The starting design is a 64-residue minibinder that rests two helices and the loop between them against a response regulator receiver protein from Cyanophyceae.

Target: MATVLLVEDMQPEAALLAGYLQGEGFLVNRVVSAEEARQYLGKQKPDLIVLDVVLPGESGFEFCRQVKKQPETSDIPIVICSSKQGDIDKFWGMKQGAAAYLTKPVDKGELIRTARNLVGRF

Starting design: MNYDDFEPPFREFLDYLERVLNGEIDKEYSFKEIYKVIKNALKTHSPKQRKVERKFLRKFKKRL

Backbone model:
């Protein structure tokens, strides 16, 4: 069973995304900040990170960059889900090492297809 | 240059553009692809952002 770390501080959005992923057989662990995500990664290695870049405290772009720089976590695929839909925001997210950038409102089919492809040892 | 008045994603992007113009090679993105990202951003950005973006467009166009 593939495990997803969901980094999202807005509870209605987290519930929506978790529901999509759980309905497709993913085990979802949610945290509300980059700091909590880092604590989680110190203990466990998920198969996928779904990350909102608009977070309290440290931005998700910076978190993504740091996860991708660290050898211990650099191979974990990161999907950004963000209300920021500008071309620069998408470019910058991908430049930080994200495997995909999805804009809110998140399409269920797109999220699941993306997650399966990235965890994709189907 | 001082981009501190801009929010981090845009500010960091501008700092990146400076590095590319100063010789940093990006293996994933050509000058043409970066130029297109800047050009498209003009469509939806504020006048203050557009002023800076136009300066970069001119510099990147010279390298195309």
């Amino acid at each position: 069973m593939a495990t997803v770390l969901l980094v999202e501080d807005m509870q209605p959005e987290a519930a929506l995304l978790a529901g999509y992923l759980q309905g497709e057989g993913f085990l979802v662990n949610r945290v509300v900040s980059a700091e909590e995500a880092r604590q989680y990664l110190g203990k466990q290695k998920p198969d996928l990170i779904v990350l909102d870049v608009v977070l309290p405290g440290e931005s998700g772009f910076e978190f993504c960059r740091q996860v991708k720089k660290q050898p211990e976590t650099s191979d974990i695929p990161i999907v950004i889900c963000s209300s920021k839909q500008g071309d620069i925001d998408k470019f910058w997210g991908m430049k930080q090492g994200a495997a995909a950038y999805l804009t809110k409102p998140v399409d269920k089919g797109e999220l699941i297809r993306t997650a399966r492809n990235l965890v994709g040892r189907f | 240059m001082n981009y501190d008045d801009f929010e981090p994603p845009f500010r960091e992007f501008l700092d990146y553009l400076e590095r590319v113009l100063n010789g940093e090679i990006d293996k994933e993105y050509s000058f043409k692809e970066i130029y297109k990202v800047i050009k498209n951003a003009l469509k939806t950005h504020s006048p203050k952002q557009r002023k800076v973006e136009r300066k970069f467009l001119r510099k990147f166009k010279k390298r195309l």

All structures and outcomes here are computed rather than measured, and real binding may differ.

On the binder's first helix, P9 lies against target F61, while F10, E12, F13 and Y16 cover a helical patch made of target I88, F91, W92 and K95. Binder loop residues D26 and Y29 meet the K95 end of that patch. From the second helix, V37, N40 and A41 settle around target D87, I88 and F91.

## Mutant 1: P9D

Would P9D be a step backward for this binder? Yes, predicted binding worsens. Proline in the first helix lies against target F61, and with aspartate there the binder cannot be placed reliably. Trading a nonpolar ring for a charge may cost more than this design can absorb.

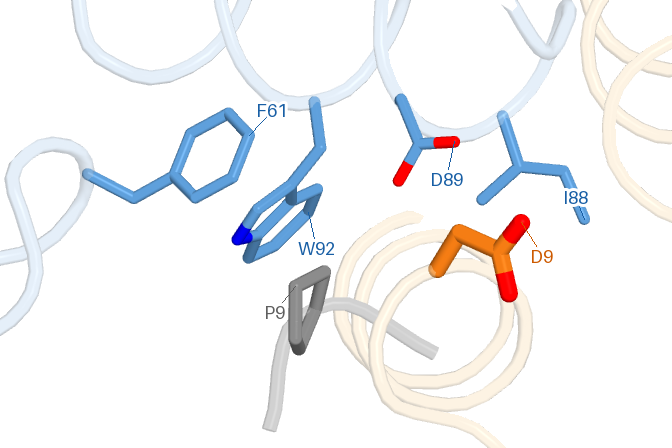
P9D is overlaid on the earlier pose, with the old side chain gray, the new one orange and target F61, I88, D89 and W92 blue. These views use one predicted model apiece and draw its polar contacts as dashes; the text counts only contacts that most of the models share.

## Mutant 2: F13Q

Is binding preserved in the F13Q mutant? No, it is predicted to fall. Binder F13 nestles among target I88, F91 and W92. Glutamine's polar amide is probably a poor partner for these hydrophobic side chains, and no dependable binding arrangement emerges.

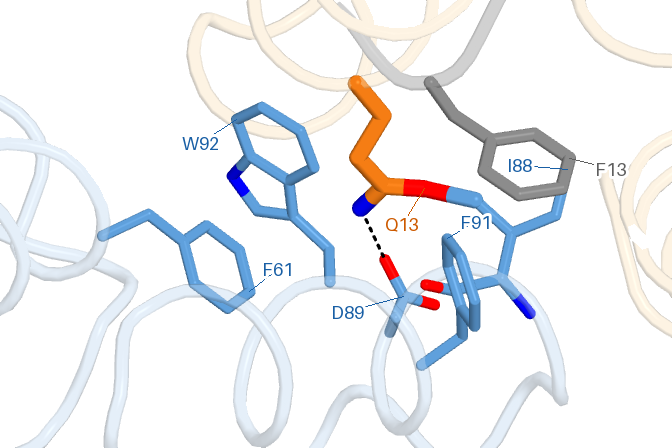
F13Q is shown with target F61, I88, F91 and W92.

## Mutant 3: F13M

Does F13M hurt or help? It hurts predicted binding. Methionine keeps this first-helix position hydrophobic, yet the binder's placement becomes uncertain. Target I88, F91 and W92 may need the broad, rigid face of a ring, which a flexible chain cannot offer.

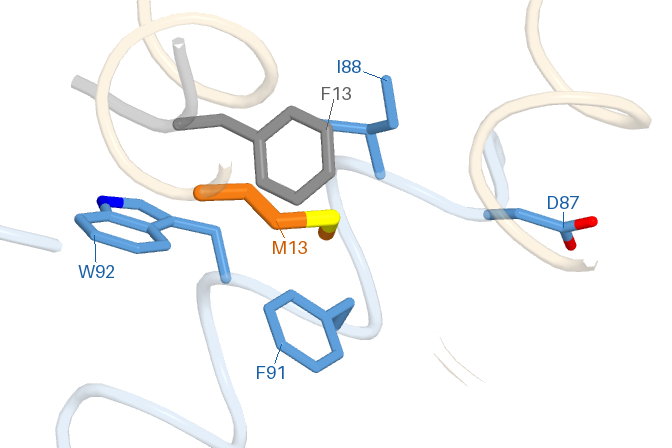
F13M is overlaid on the earlier pose beside target I88, F91 and W92.

## Mutant 4: Y16I

Would Y16I set the binder back? Yes, modelled binding weakens. From the first helix, tyrosine reaches target F91, W92 and K95. The shorter, branched isoleucine probably cannot span them, and the mutant has no well-defined fit.

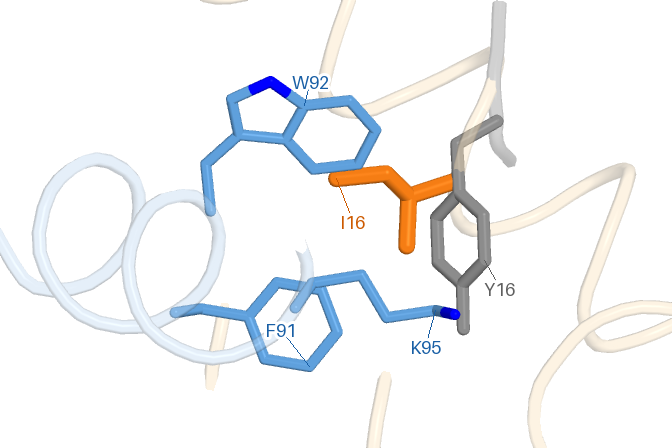
Y16I is overlaid on the earlier pose beside target F91, W92 and K95.

## Mutant 5: F13K

Does binding hold up with F13K? No, it is expected to decline. The ring that lay against target I88, F91 and W92 is gone, and the docking is unresolved. Burying lysine's charge in this hydrophobic patch would likely be costly.

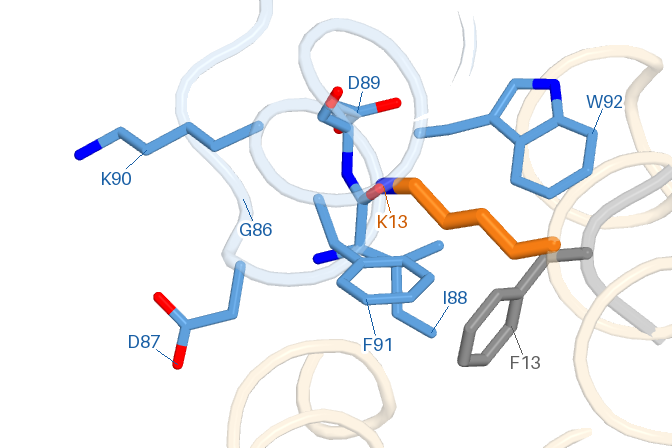
F13K is overlaid on the earlier pose beside target G86 through W92.

## Mutant 6: D26N

Is D26N a help or a hindrance? A hindrance to predicted binding. The binder's loop aspartate forms a salt bridge with target K95, whereas the asparagine mutant has no trustworthy placement. The side chains are similar in size, which points to the lost charge as the cause. The starting design remains the current lead.

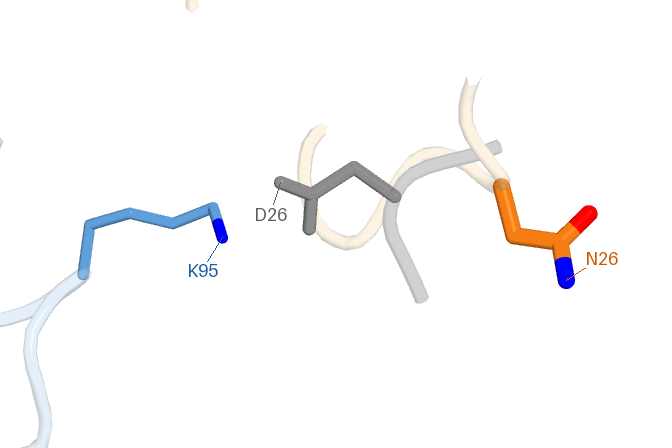
D26N is shown with target K95.

## Mutant 7: E12D

Would E12D be a step backward? No, it is a predicted step forward. Glutamate in the first helix both touches and hydrogen-bonds to target W92. Aspartate keeps the touch without the hydrogen bond, and binder P9 now reaches W92 too. The shorter side chain may let the helix settle more snugly. E12D is carried forward in the current lead.

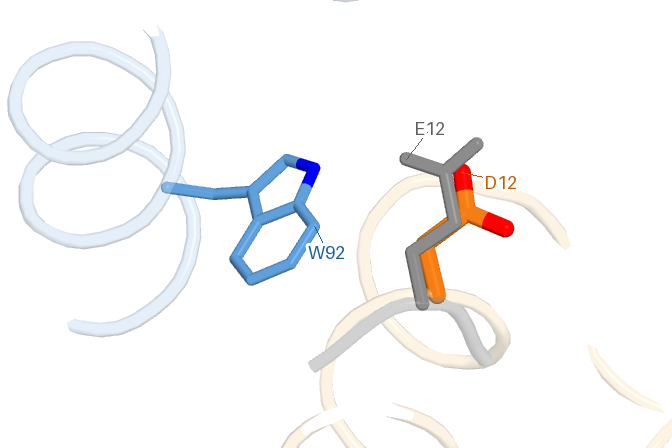
E12D is shown with target W92.

## Mutant 8: P9D

Is binding preserved when P9D is added to E12D? No, predicted binding drops sharply. In the current lead, binder P9 lies against target F61, D89 and W92, and replacing it leaves the complex poorly defined. Aspartate may give up that packing while also bringing a like charge near D89.

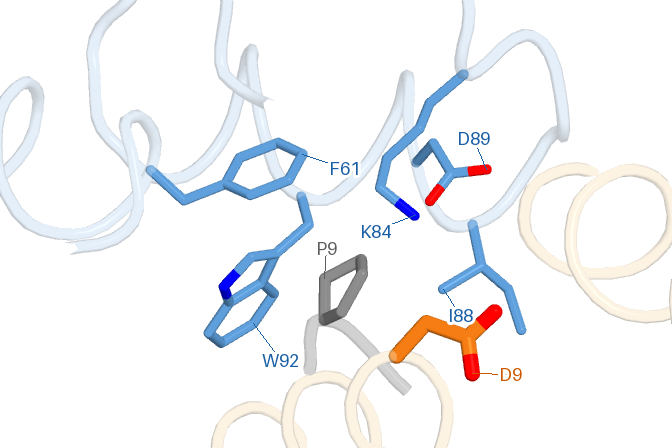
P9D is overlaid on the earlier pose beside target F61, K84, D89 and W92.

## Mutant 9: I25E

Does I25E hurt or help? It helps predicted binding greatly. Isoleucine in the binder's loop has no consistent target contact, and glutamate only grazes target K95. Extra negative charge near that lysine is plausibly favorable, though so light a contact does not explain so large a gain. The current lead becomes E12D+I25E.

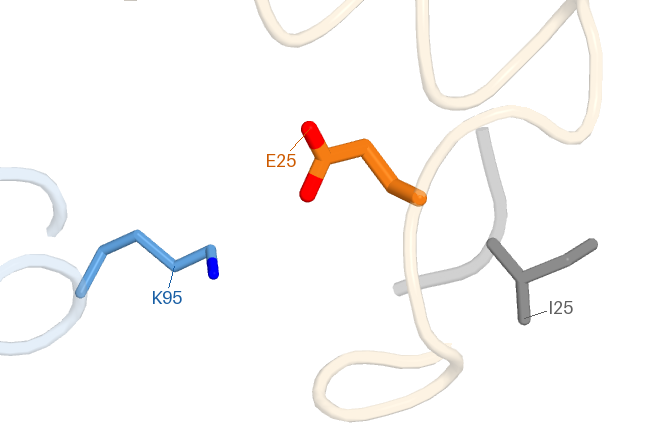
I25E is shown with target K95.

## Mutant 10: H45E

Would H45E cost the binder ground? Yes, computed binding is far worse. This loop histidine only brushes target I88, yet with glutamate the binder has no convincing placement. An acid may be unwelcome beside that hydrophobic residue, but the contacts leave the size of the loss unexplained.

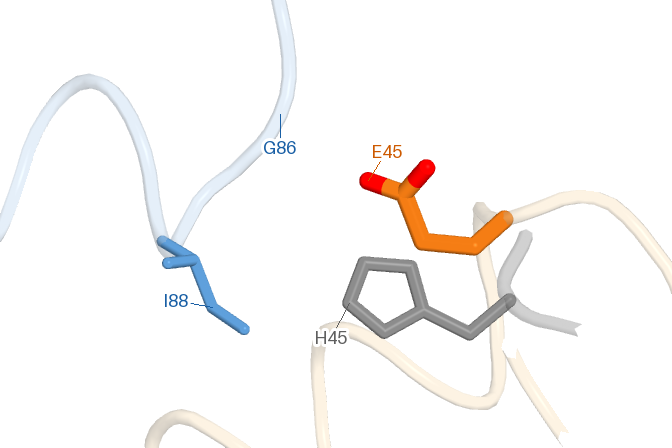
H45E is shown with target G86 and I88.

## Mutant 11: Y29W

Is binding maintained with Y29W? No, it is predicted to be much reduced. The binder's loop tyrosine rests on target F91 and K95. Tryptophan is also aromatic, but its larger ring system may not fit the same space, and the binder's position becomes doubtful.

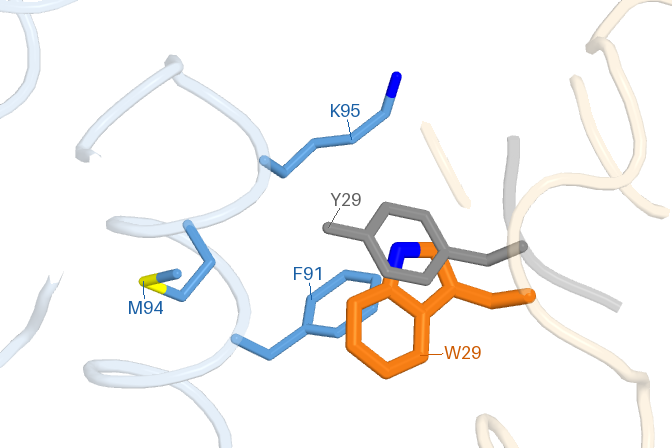
Y29W is shown with target F91, M94 and K95.

## Mutant 12: Y29I

Does Y29I help or harm binding? It does considerable harm in the prediction. Isoleucine still lies against target F91 and K95, but the current lead's salt bridge from binder E28 to K95 disappears. With both a larger and a smaller replacement faring badly, tyrosine's particular shape may be what organizes this loop.

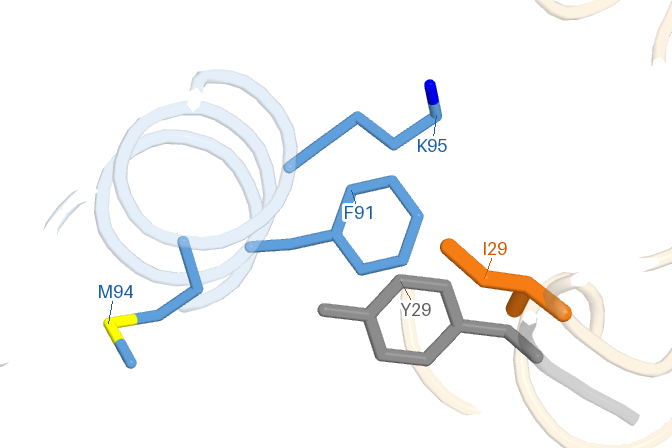
Y29I is shown with target F91, M94 and K95.

## Mutant 13: I34Q

Would I34Q be a step backward? Yes, a large one for predicted binding. Isoleucine on the second helix makes only glancing contact with target F91, yet the glutamine mutant cannot be docked with confidence. That contact alone hardly explains the loss, so I34 may also support the binder's own hydrophobic packing.

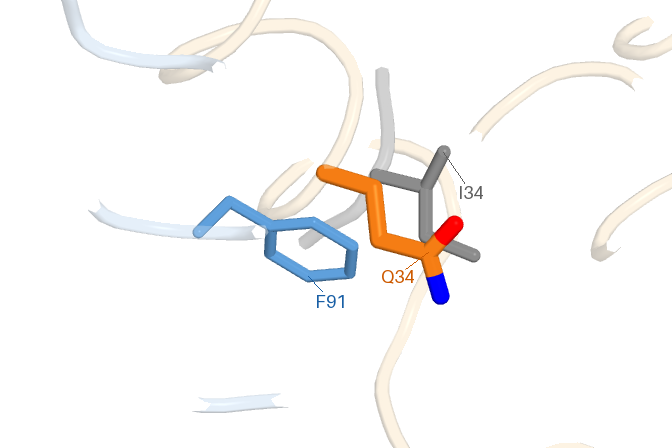
I34Q is overlaid on the earlier pose beside target F91.

## Mutant 14: N40S

Is binding preserved in the N40S mutant? Yes, predicted binding is essentially unchanged. Like asparagine, serine on the second helix touches target D87 and hydrogen-bonds to it, so either small polar side chain seems adequate. With no clear gain, the current lead keeps N40.

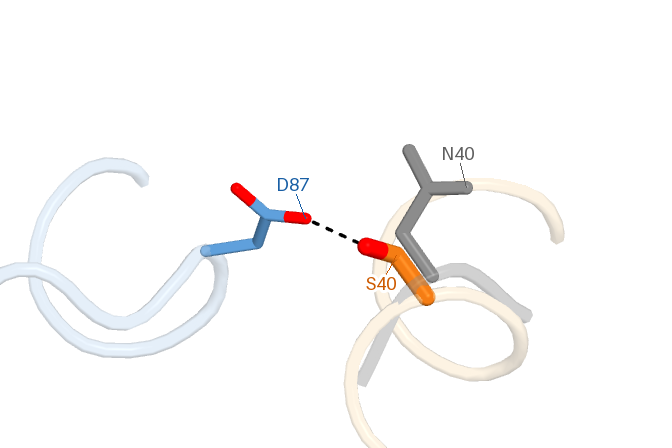
N40S is shown with target D87.

## Mutant 15: F13I

Does F13I hurt or help? It hurts modelled binding badly. Isoleucine is hydrophobic, but its branched shape probably cannot reproduce the ring's fit among target I88, F91 and W92. As with glutamine, methionine and lysine here, no reliable arrangement is found.

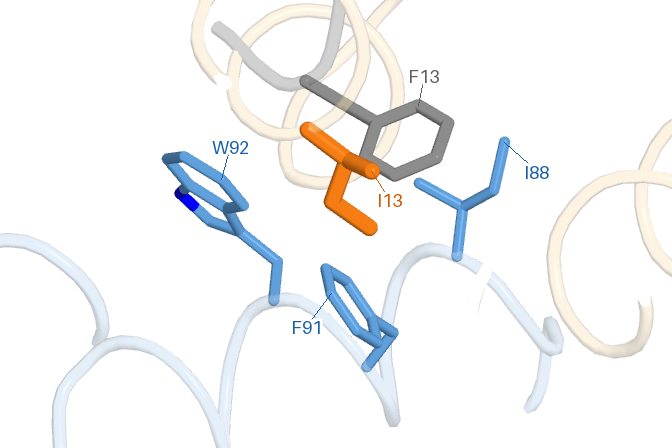
F13I is overlaid on the earlier pose beside target I88, F91 and W92.

## Mutant 16: E28K

Would E28K set the binder back? Yes, binding is expected to be far weaker. The loop glutamate forms a salt bridge with target K95, while lysine merely skims target M94. Reversing the charge removes an attraction and probably adds repulsion from K95.

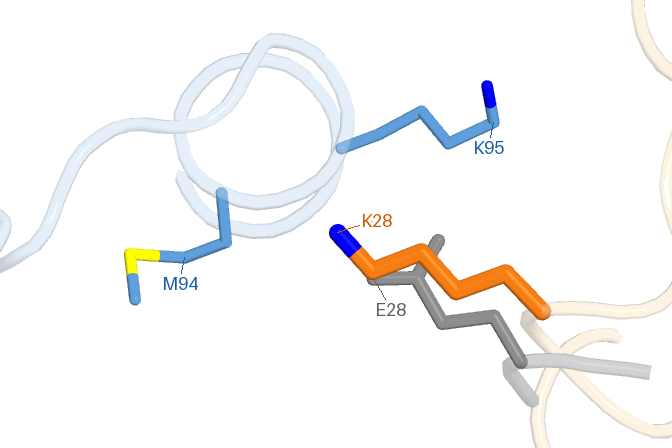
E28K is shown with target M94 and K95.

## Mutant 17: P9D

Is binding preserved when P9D is added to E12D+I25E? Preserved and improved, according to the prediction. Binder P9 lies against target F61 and W92. Aspartate keeps the F61 contact, hydrogen-bonds to target S59 and forms a salt bridge with target K84. These gains apparently outweigh binder F10 losing touch with target I88 and binder D12 approaching the like charge of target E62.

The only difference from mutant 8 is I25E, which may secure the interface enough for aspartate to find its polar partners. P9D is carried forward.

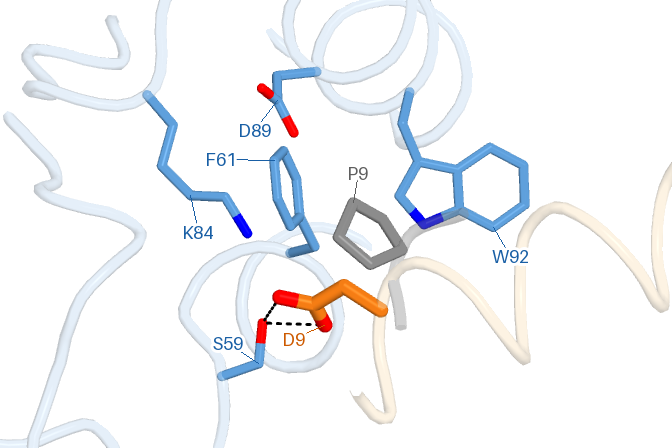
P9D is shown with target S59, F61, K84, D89 and W92.

## What this target wants

The best design in the series is P9D+E12D+I25E, with a confidently modelled interface and far better predicted binding than the start.

Final design: MNYDDFEPDFRDFLDYLERVLNGEEDKEYSFKEIYKVIKNALKTHSPKQRKVERKFLRKFKKRL

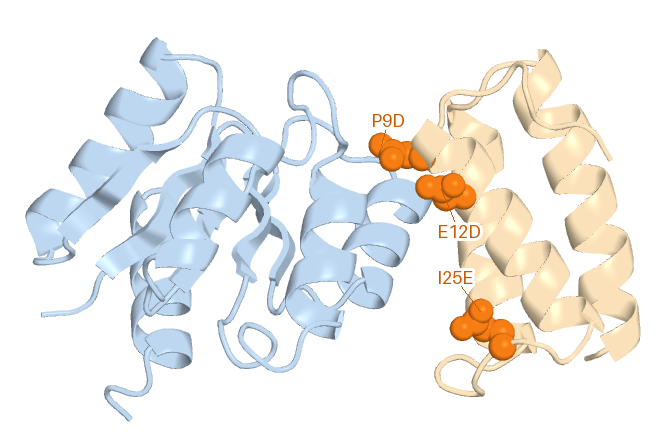
The final complex shows the target in pale blue, the binder in pale orange and the substituted side chains of P9D+E12D+I25E as orange spheres.

The predictions favor an aromatic center, with binder F13, Y16 and Y29 together covering target I88, F91, W92 and K95. Every replacement tried at these positions loses ground, even the hydrophobic ones, so shape appears to matter. Binder V37 and A41 add nonpolar contacts alongside, though neither is varied here.

They also favor an acidic binder loop around target K95, where E25, D26 and E28 all form salt bridges in the final design. Neutralizing D26 or reversing the charge of E28 is best avoided. So are I34Q and H45E, which show that a light contact does not make a position safe to change.

At the edges, predicted binding favors aspartate over glutamate at binder position 12, against target W92, and accepts asparagine or serine at position 40, facing target D87. Aspartate at binder position 9 can engage target S59 and K84, but it helps only in the design that already carries I25E, so a substitution has to be judged together with the sequence around it.